The target was an Hpt domain-containing protein from Alphaproteobacteria.

Target sequence: MAKHEVIQPRNKLREMLGGAKGLDAGAMAKAETAALRMQERTDFTAQAQTSLRRLQAAYARTQHGADSALIGEIFEIAHDMRGEGGSFGFPLVTQIGDILCKYLNKLARPEDIDITVLKLHIDALQAVINQKLKGEGDDIARQVVQGLSTLALGR

Starting minibinder sequence: MSRRERRRERERLREEIEEDLEAFAEVIRQVEENYDVNSPKARQVLDAQRTYYRAGRKQYRELL

Predicted complex (target, then binder):
């Protein structure tokens, strides 16, 4: 049986779910093939630049005071970037997006947002995307991610 | 590439994306039926498949 073997580090369904329990092999193979095709068709850097422009616009609006709608908008952008980063081979985007989402969820009130913390996350995302840093990055990138985690989450 | 060839390529791409969307949706369905959707591993799989699904829907719309 000549079936195209799909080996995809970013989409390891069987490994992630601990085997084929509850998920049949045919569905896994089709989804892994589909993921490879999606990755080849997707210009993630262009998508990410669009998301960054939206974050920059939202950041500018926070300087006039943040409300629940604006925080929700920022969260949705970060949440989408977190998912897209993992799916398209930019785990640093996923890590930074995840930290920002957790930070926003910790806010007791929208006006408690520290816009310097927000700006630092946006700048880190911009640097990762501008430099096309795939994978886990170098020591500097890891230090930036750790610094954001400490600053935003106390970790 | 001629206009006729571009039209055929667009049709092939739409069909391919439809197939991909069905594949992502089927995994989403099976995970939701068979796993605790709040477990970290199930959430990770669902997030990935939903991300691909949204990207595919966007690409399909751009081909219309």
């Amino acid at each position: 049986m000549a079936k195209h073997e799909v080996i995809q580090p970013r989409n390891k369904l069987r490994e992630m779910l601990g085997g084929a329990k509850g998920l049949d092999a045919g569905a896994m193979a089709k989804a892994e093939t589909a993921a490879l095709r999606m990755q080849e068709r997707t210009d993630f850097t262009a998508q990410a630049q669009t998301s960054l422009r939206r974050l920059q616009a939202a950041y500018a609006r926070t300087q006039h005071g943040a409300d629940s709608a604006l925080i929700g908008e920022i969260f949705e952008i970060a949440h989408d970037m977190r998912g897209e980063g993992g799916s398209f081979g930019f785990p640093l985007v996923t890590q930074i997006g995840d930290i920002l989402c957790k930070y926003l969820n910790k806010l007791a009130r929208p006006e408690d947002i520290d816009i310097t913390v927000l700006k630092l996350h946006i700048d880190a995302l911009q640097a990762v995307i501008n430099q096309k840093l795939k994978g886990e990055g170098d020591d500097i990138a890891r230090q930036v991610v750790q610094g954001l985690s400490t600053l935003a989450l106390g970790r | 590439m001629s206009r006729r060839e571009r039209r055929r390529e667009r049709e092939r791409l739409r069909e391919e994306i439809e197939e991909d969307l069905e594949a992502f949706a089927e995994v989403i369905r099976q995970v939701e039926e068979n796993y605790d959707v709040n477990s970290p591993k199930a959430r990770q799989v669902l997030d990935a498949q939903r991300t691909y699904y949204r990207a595919g829907r966007k690409q399909y719309r751009e081909l219309l």

All structures and all effects on binding described here came from computation, not from measurement.

## Variant 1: D20K

D20K was far inferior to the starting design by the score, and the change was dropped. Asp20, in the binder's first helix, had lain against target Ala34 and formed salt bridges with target Arg37 and Arg41. With lysine, no reliable binding arrangement was predicted. A positive charge facing two arginines probably turned attraction into repulsion.

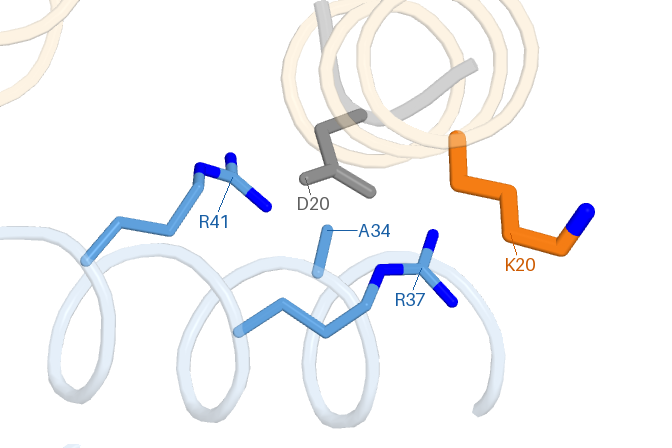
D20K near target Ala34, Arg37 and Arg41, with the variant overlaid on the earlier design's pose (old side chain gray, new side chain orange, target residues blue). Throughout, dashed lines are the polar contacts of just the one model drawn; the text counts only contacts that most of the models share.

## Variant 2: A55F

A55F was computed to be favorable and became the running best. Ala55, in the binder's second helix, had reached only target Met38. Phenylalanine kept that contact and added target Thr42, Gln47, Glu84 and Phe88, suggesting that the ring filled space a methyl group had left empty. Binder Arg54 also gained packing against target Asp80, although binder Arg43 came near the like-charged target Arg82.

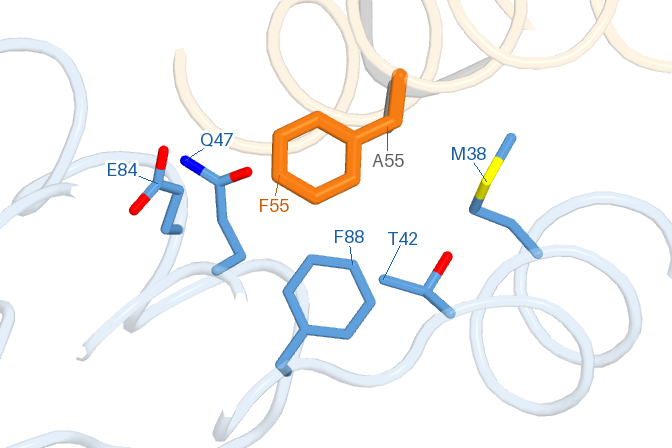
A55F with target Met38, Thr42, Gln47, Glu84 and Phe88.

## Variant 3: V27M

V27M was level with the running best by the score and was not kept. Val27, in the binder's first helix, had rested against target Leu13 and Ala31. The longer methionine also reached target Ala27 and Met28. The extra contacts brought no predicted gain, perhaps because ordering a flexible side chain offset them.

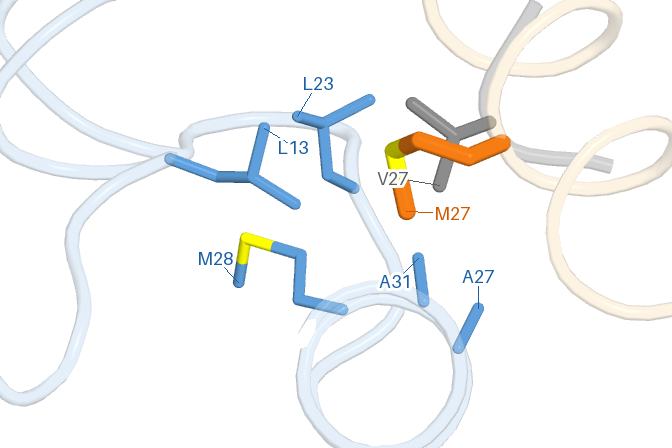
V27M with target Leu13, Leu23, Ala27, Met28 and Ala31.

## Variant 4: V27L+N34K

V27L+N34K was computed to be neutral, so neither change was retained. Binder Leu27 met target Leu13 and Ala31, as valine had. At the end of the binder's first helix, Lys34 reproduced asparagine's packing against target Gly22 and its hydrogen bond to that residue's backbone. Both replacements appeared to do the same work as the originals.

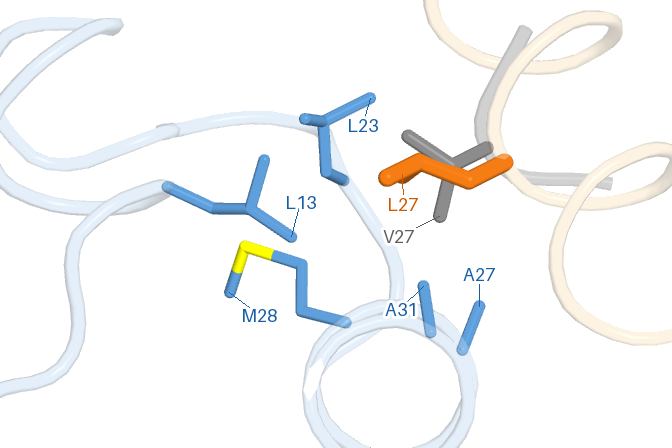
V27L with target Leu13, Leu23, Ala27, Met28 and Ala31.

## Variant 5: K41G+F55A

By the score, K41G+F55A was inferior to the running best and was discarded. Position 41 of the binder's second helix only grazed target Met16 and Leu17, whether as lysine or glycine. Restoring Ala55 gave up the ring's packing, leaving faint contact with target Met38 and Phe88. Given variant 2, this reversal was the likely cause, although glycine could also have weakened the helix.

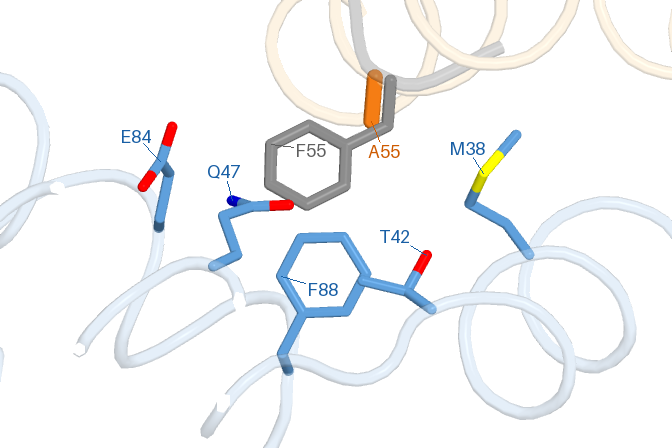
F55A with target Met38, Thr42, Gln47, Glu84 and Phe88.

## Variant 6: A42D+R43L

A42D+R43L made essentially no difference to the score and was not adopted. In the binder's second helix, Ala42 had only brushed target Leu17, whereas aspartate hydrogen-bonded to the backbone of target Lys21. Leu43 removed the positive charge near target Arg82 but found no stable partner. Losses elsewhere may have offset any benefit: binder Val27 left target Leu13 and Ala31, and binder Asn34 lost its hydrogen bond to target Gly22.

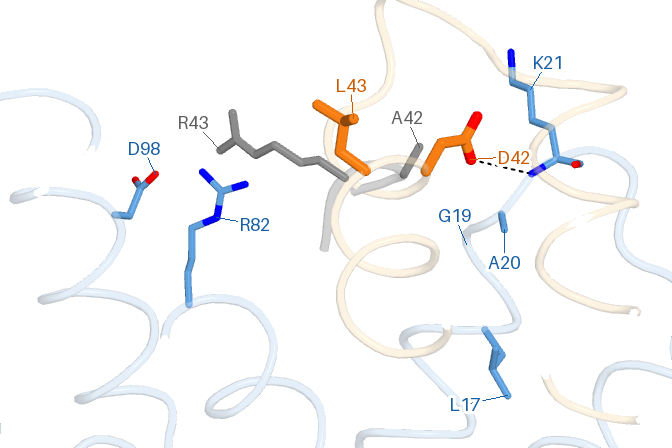
A42D+R43L with target Leu17, Gly19, Ala20, Lys21, Arg82 and Asp98.

## Variant 7: F24Y+A48Q

F24Y+A48Q was superior by the score, and both changes entered the running best. In the binder's first helix, Phe24 had packed against target Ala34, Ala35 and Met38. Tyrosine stayed on Ala34 and added a hydrogen bond to its backbone.

In the second helix, Gln48 preserved the hydrogen bond from the binder's backbone to target Ser87. It also packed against target Met16 and Ser87 and hydrogen-bonded to the backbone of target Gly86. Both changes offered polar groups to the target's main chain, and the gain could not be assigned to either alone.

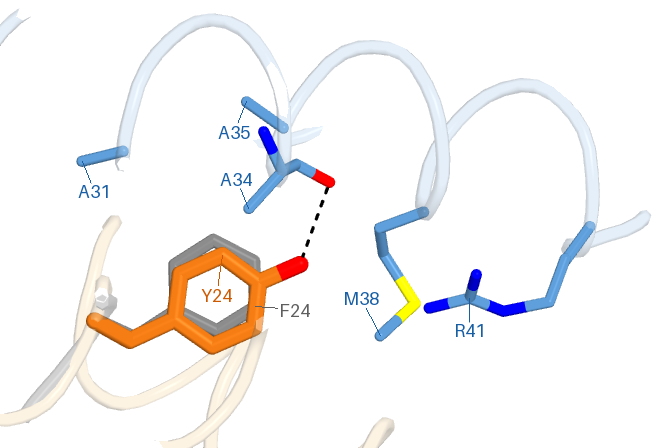
F24Y with target Ala31, Ala34, Ala35, Met38 and Arg41.

## Variant 8: R43Q

R43Q was computed to be neither favorable nor unfavorable, and the binder kept Arg43. Glutamine removed the like-charge pairing with target Arg82 and made no lasting contact of its own. Together with variant 6, this suggested that the repulsion cost little, possibly because long, exposed side chains can move apart.

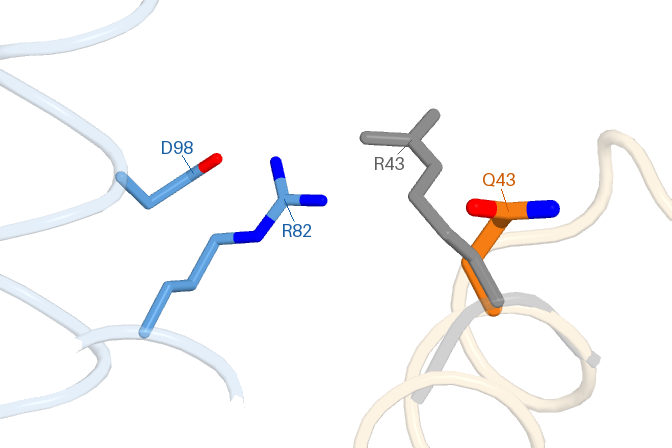
R43Q with target Arg82 and Asp98.

## Variant 9: Y52I

Y52I was computed to be strongly unfavorable and was rejected. From the middle of the binder's second helix, Tyr52 had packed against target Ala35, Met38, Ser87 and Phe88, with hydrogen bonds to target Gln39 and the Ser87 backbone. Isoleucine retained only the packing against Ala35 and Met38. Binder Gln48 and Thr51 also lost their packing against target Ser87. The site appeared to need tyrosine's reach and polar tip, although this change did not separate the two.

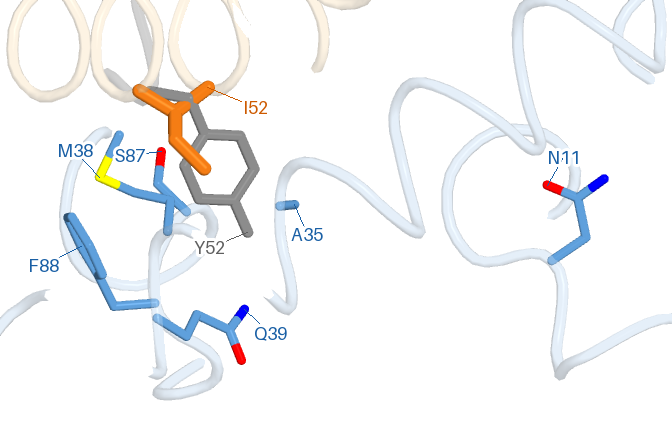
Y52I with target Asn11, Ala35, Met38, Gln39, Ser87 and Phe88.

## Variant 10: Q49Y

Q49Y proved superior by the score and was carried forward as the running best. Gln49, in the binder's second helix, had scarcely reached target Leu13 and Ala31. Tyrosine packed against both and against target Ala35, probably because a broad ring covered this nonpolar patch better than an amide. The gain came despite some lost packing, including that of binder Gln48 with target Met16 and binder Tyr52 with target Phe88.

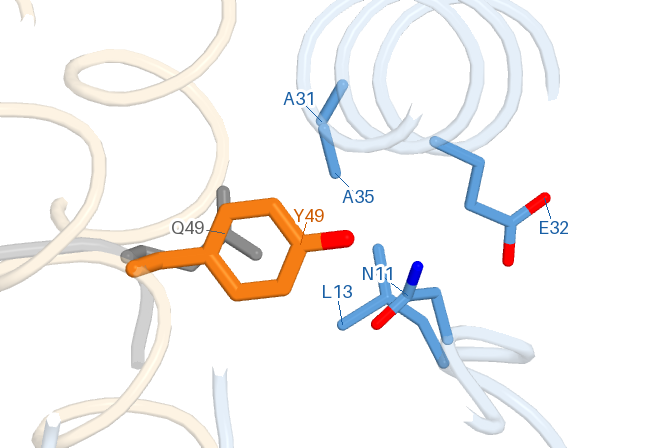
Q49Y with target Asn11, Leu13, Ala31, Glu32 and Ala35.

## Variant 11: R54Y

R54Y was computed to be unfavorable, so the binder kept Arg54. This second-helix arginine had lain against target Asp80 and formed a salt bridge with target Glu84, while tyrosine held no persistent contact. The salt bridge between binder Asp47 and target Arg82 also disappeared, as did the packing of binder Thr51 against target Gly83. This acidic patch seemed better served by a positive charge than by a ring.

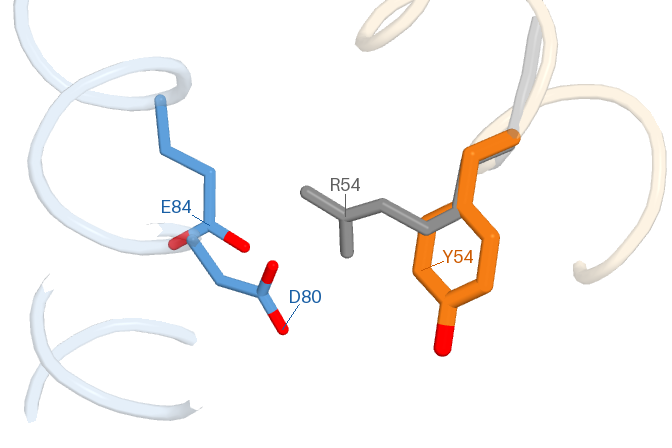
R54Y with target Asp80 and Glu84.

## Variant 12: Q59F

The score was practically unchanged by Q59F, which was not kept. Gln59, late in the binder's second helix, had packed against target Met38 and Arg41 and hydrogen-bonded to target Arg41 and Thr42. Phenylalanine retained only the packing against Arg41. Binder Asp20 also lost its salt bridge to that arginine, and binder Tyr24 its contact with target Met38. The contacts did not explain why these losses were tolerated.

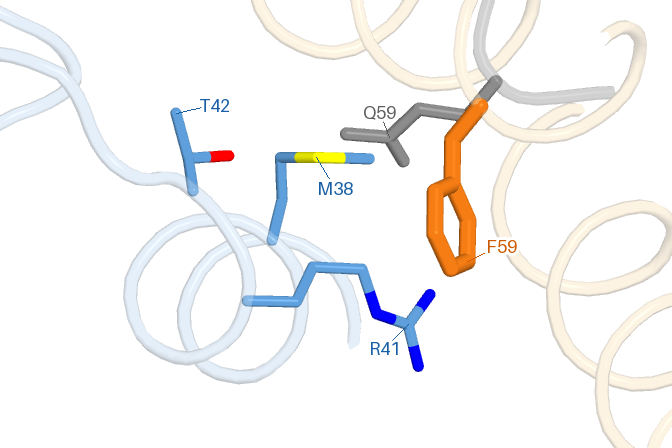
Q59F with target Met38, Arg41 and Thr42.

## Variant 13: E16D+Q48L

E16D+Q48L was inferior by the score, and the running best stood. In the binder's first helix, Glu16 had packed against target Arg37 and formed salt bridges with target Arg37 and Arg41. The shorter aspartate sustained none of these. Binder Leu48 kept glutamine's packing against target Gly86 and Ser87 and the backbone hydrogen bond to Ser87, and added target Met16. This variant alone could not show which change was responsible.

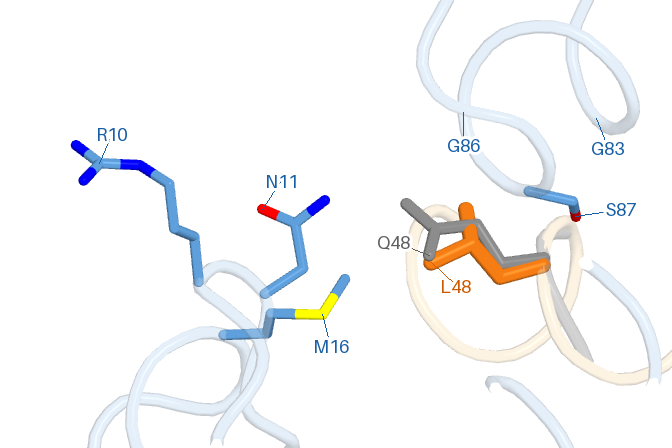
Q48L with target Arg10, Asn11, Met16, Gly83, Gly86 and Ser87.

## Variant 14: E16D

E16D alone was computed to be neutral and was not retained. Binder Asp16 again failed to hold target Arg37 and Arg41, so those salt bridges appeared dispensable. The decline in variant 13 therefore pointed to Q48L, alone or in combination with E16D. Glutamine's amide may have suited the polar backbone around target Gly86 better than leucine did, although the contacts showed no loss at that position.

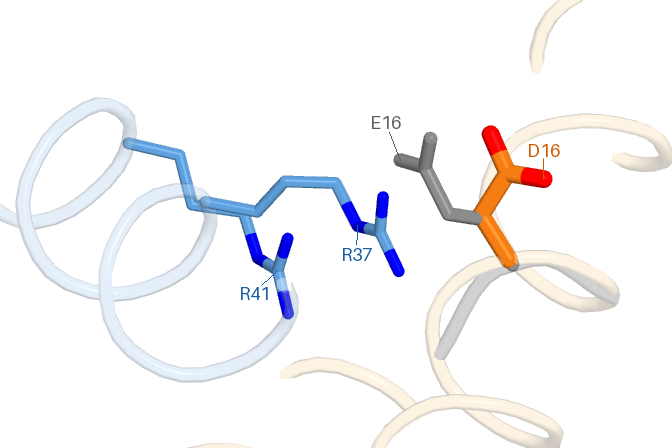
E16D with target Arg37 and Arg41.

## Variant 15: Y49F

Y49F was comparable to the running best by the score, and the binder kept Tyr49. Phenylalanine covered the same target residues, Leu13, Ala31 and Ala35, while binder Tyr52 regained contact with target Phe88. The benefit seen in variant 10 thus seemed to come from the ring, with little help from the hydroxyl.

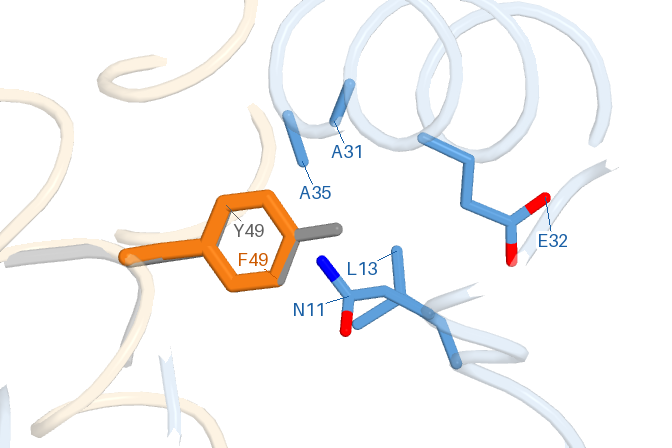
Y49F with target Asn11, Leu13, Ala31, Glu32 and Ala35.

## Variant 16: Q59R

Q59R had no appreciable computed effect and was set aside. Binder Arg59 lost glutamine's contacts with target Met38, Arg41 and Thr42 and settled on no others. As with Q59F, binder Asp20 lost its salt bridge to target Arg41, and binder Tyr24 left target Met38. Tolerance of two such different replacements suggested that Gln59 contributed little, despite its hydrogen bonds.

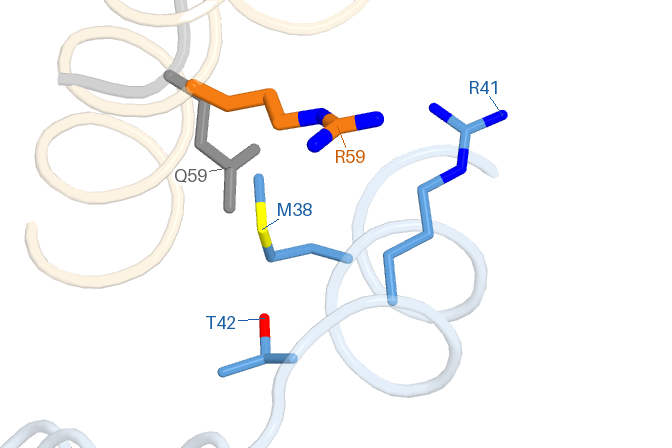
Q59R with target Met38, Arg41 and Thr42.

## Variant 17: K58M

By the score, K58M was about equal to the running best, and it was not adopted. At this position in the binder's second helix, lysine and methionine both made only glancing contact with target Gln47, which probably left little to gain or lose. Binder Glu16 lost its salt bridge to target Arg41, again without evident cost.

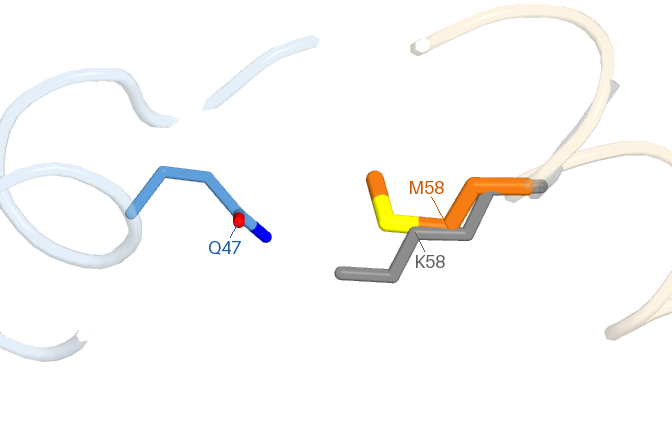
K58M with target Gln47.

## Variant 18: N34K

N34K on its own was computed to be neutral, and the binder kept Asn34. As in variant 4, lysine preserved both the packing against target Gly22 and the hydrogen bond to its backbone. This target loop seemed indifferent to the added charge.

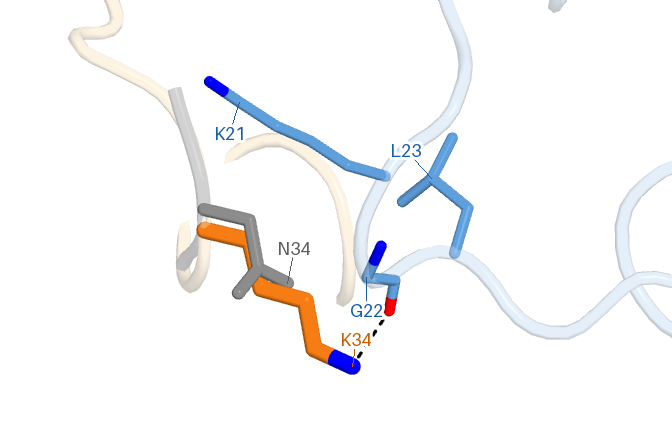
N34K with target Lys21, Gly22 and Leu23.

## Variant 19: N34M

N34M likewise left the score about where it was and was not kept. Binder Met34 gave up the hydrogen bond to target Gly22 but packed against both Gly22 and Leu23, while binder Tyr35 lost its packing against target Lys21. The new nonpolar contact may have compensated, or the hydrogen bond may have mattered little.

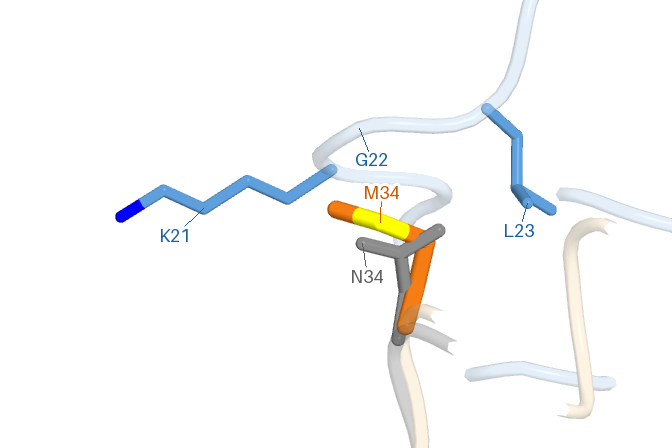
N34M with target Lys21, Gly22 and Leu23.

## Final design and target preferences

The best design overall was variant 10, which combined F24Y+A48Q+Q49Y+A55F. It was far superior to the starting design by the score, and its interface was predicted with confidence.

Final minibinder sequence: MSRRERRRERERLREEIEEDLEAYAEVIRQVEENYDVNSPKARQVLDQYRTYYRFGRKQYRELL

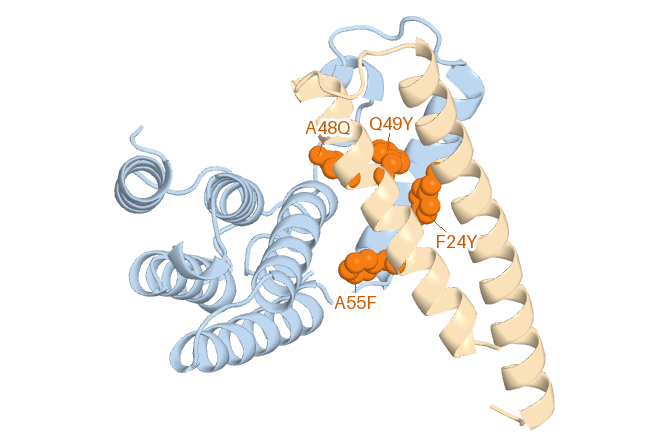
The final complex, with the target in pale blue, the binder in pale orange and the side chains that differ from the start as orange spheres.

The predictions favored a set of aromatic side chains on the binder's second helix. These were phenylalanine at 55 against target Met38 and Phe88, tyrosine or phenylalanine at 49 over target Leu13, Ala31 and Ala35, and tyrosine at 52, where it both packed and hydrogen-bonded to target Gln39 and Ser87. Binder Tyr24 and Gln48 were favored as a pair, lying against target Ala34 and the Gly86–Ser87 segment, respectively.

The predictions also favored complementary charges at two sites: binder Asp20 facing target Arg37 and Arg41, and binder Arg54 facing target Asp80 and Glu84. Binder position 27 accepted each aliphatic or methionine side chain tried, and positions 16, 34, 43, 58 and 59 tolerated their single changes without gain. Other contacting binder residues, including Gln30, Tyr35, Val45 and Thr51, were never varied, so their importance remained unknown.

For predicted binding, the changes most to be avoided were a positive charge at binder position 20 and the loss of Tyr52 to a shorter aliphatic side chain. Trading the charge at 54 for a ring, shrinking 55 to alanine and, less certainly, placing leucine at 48 were also disfavored.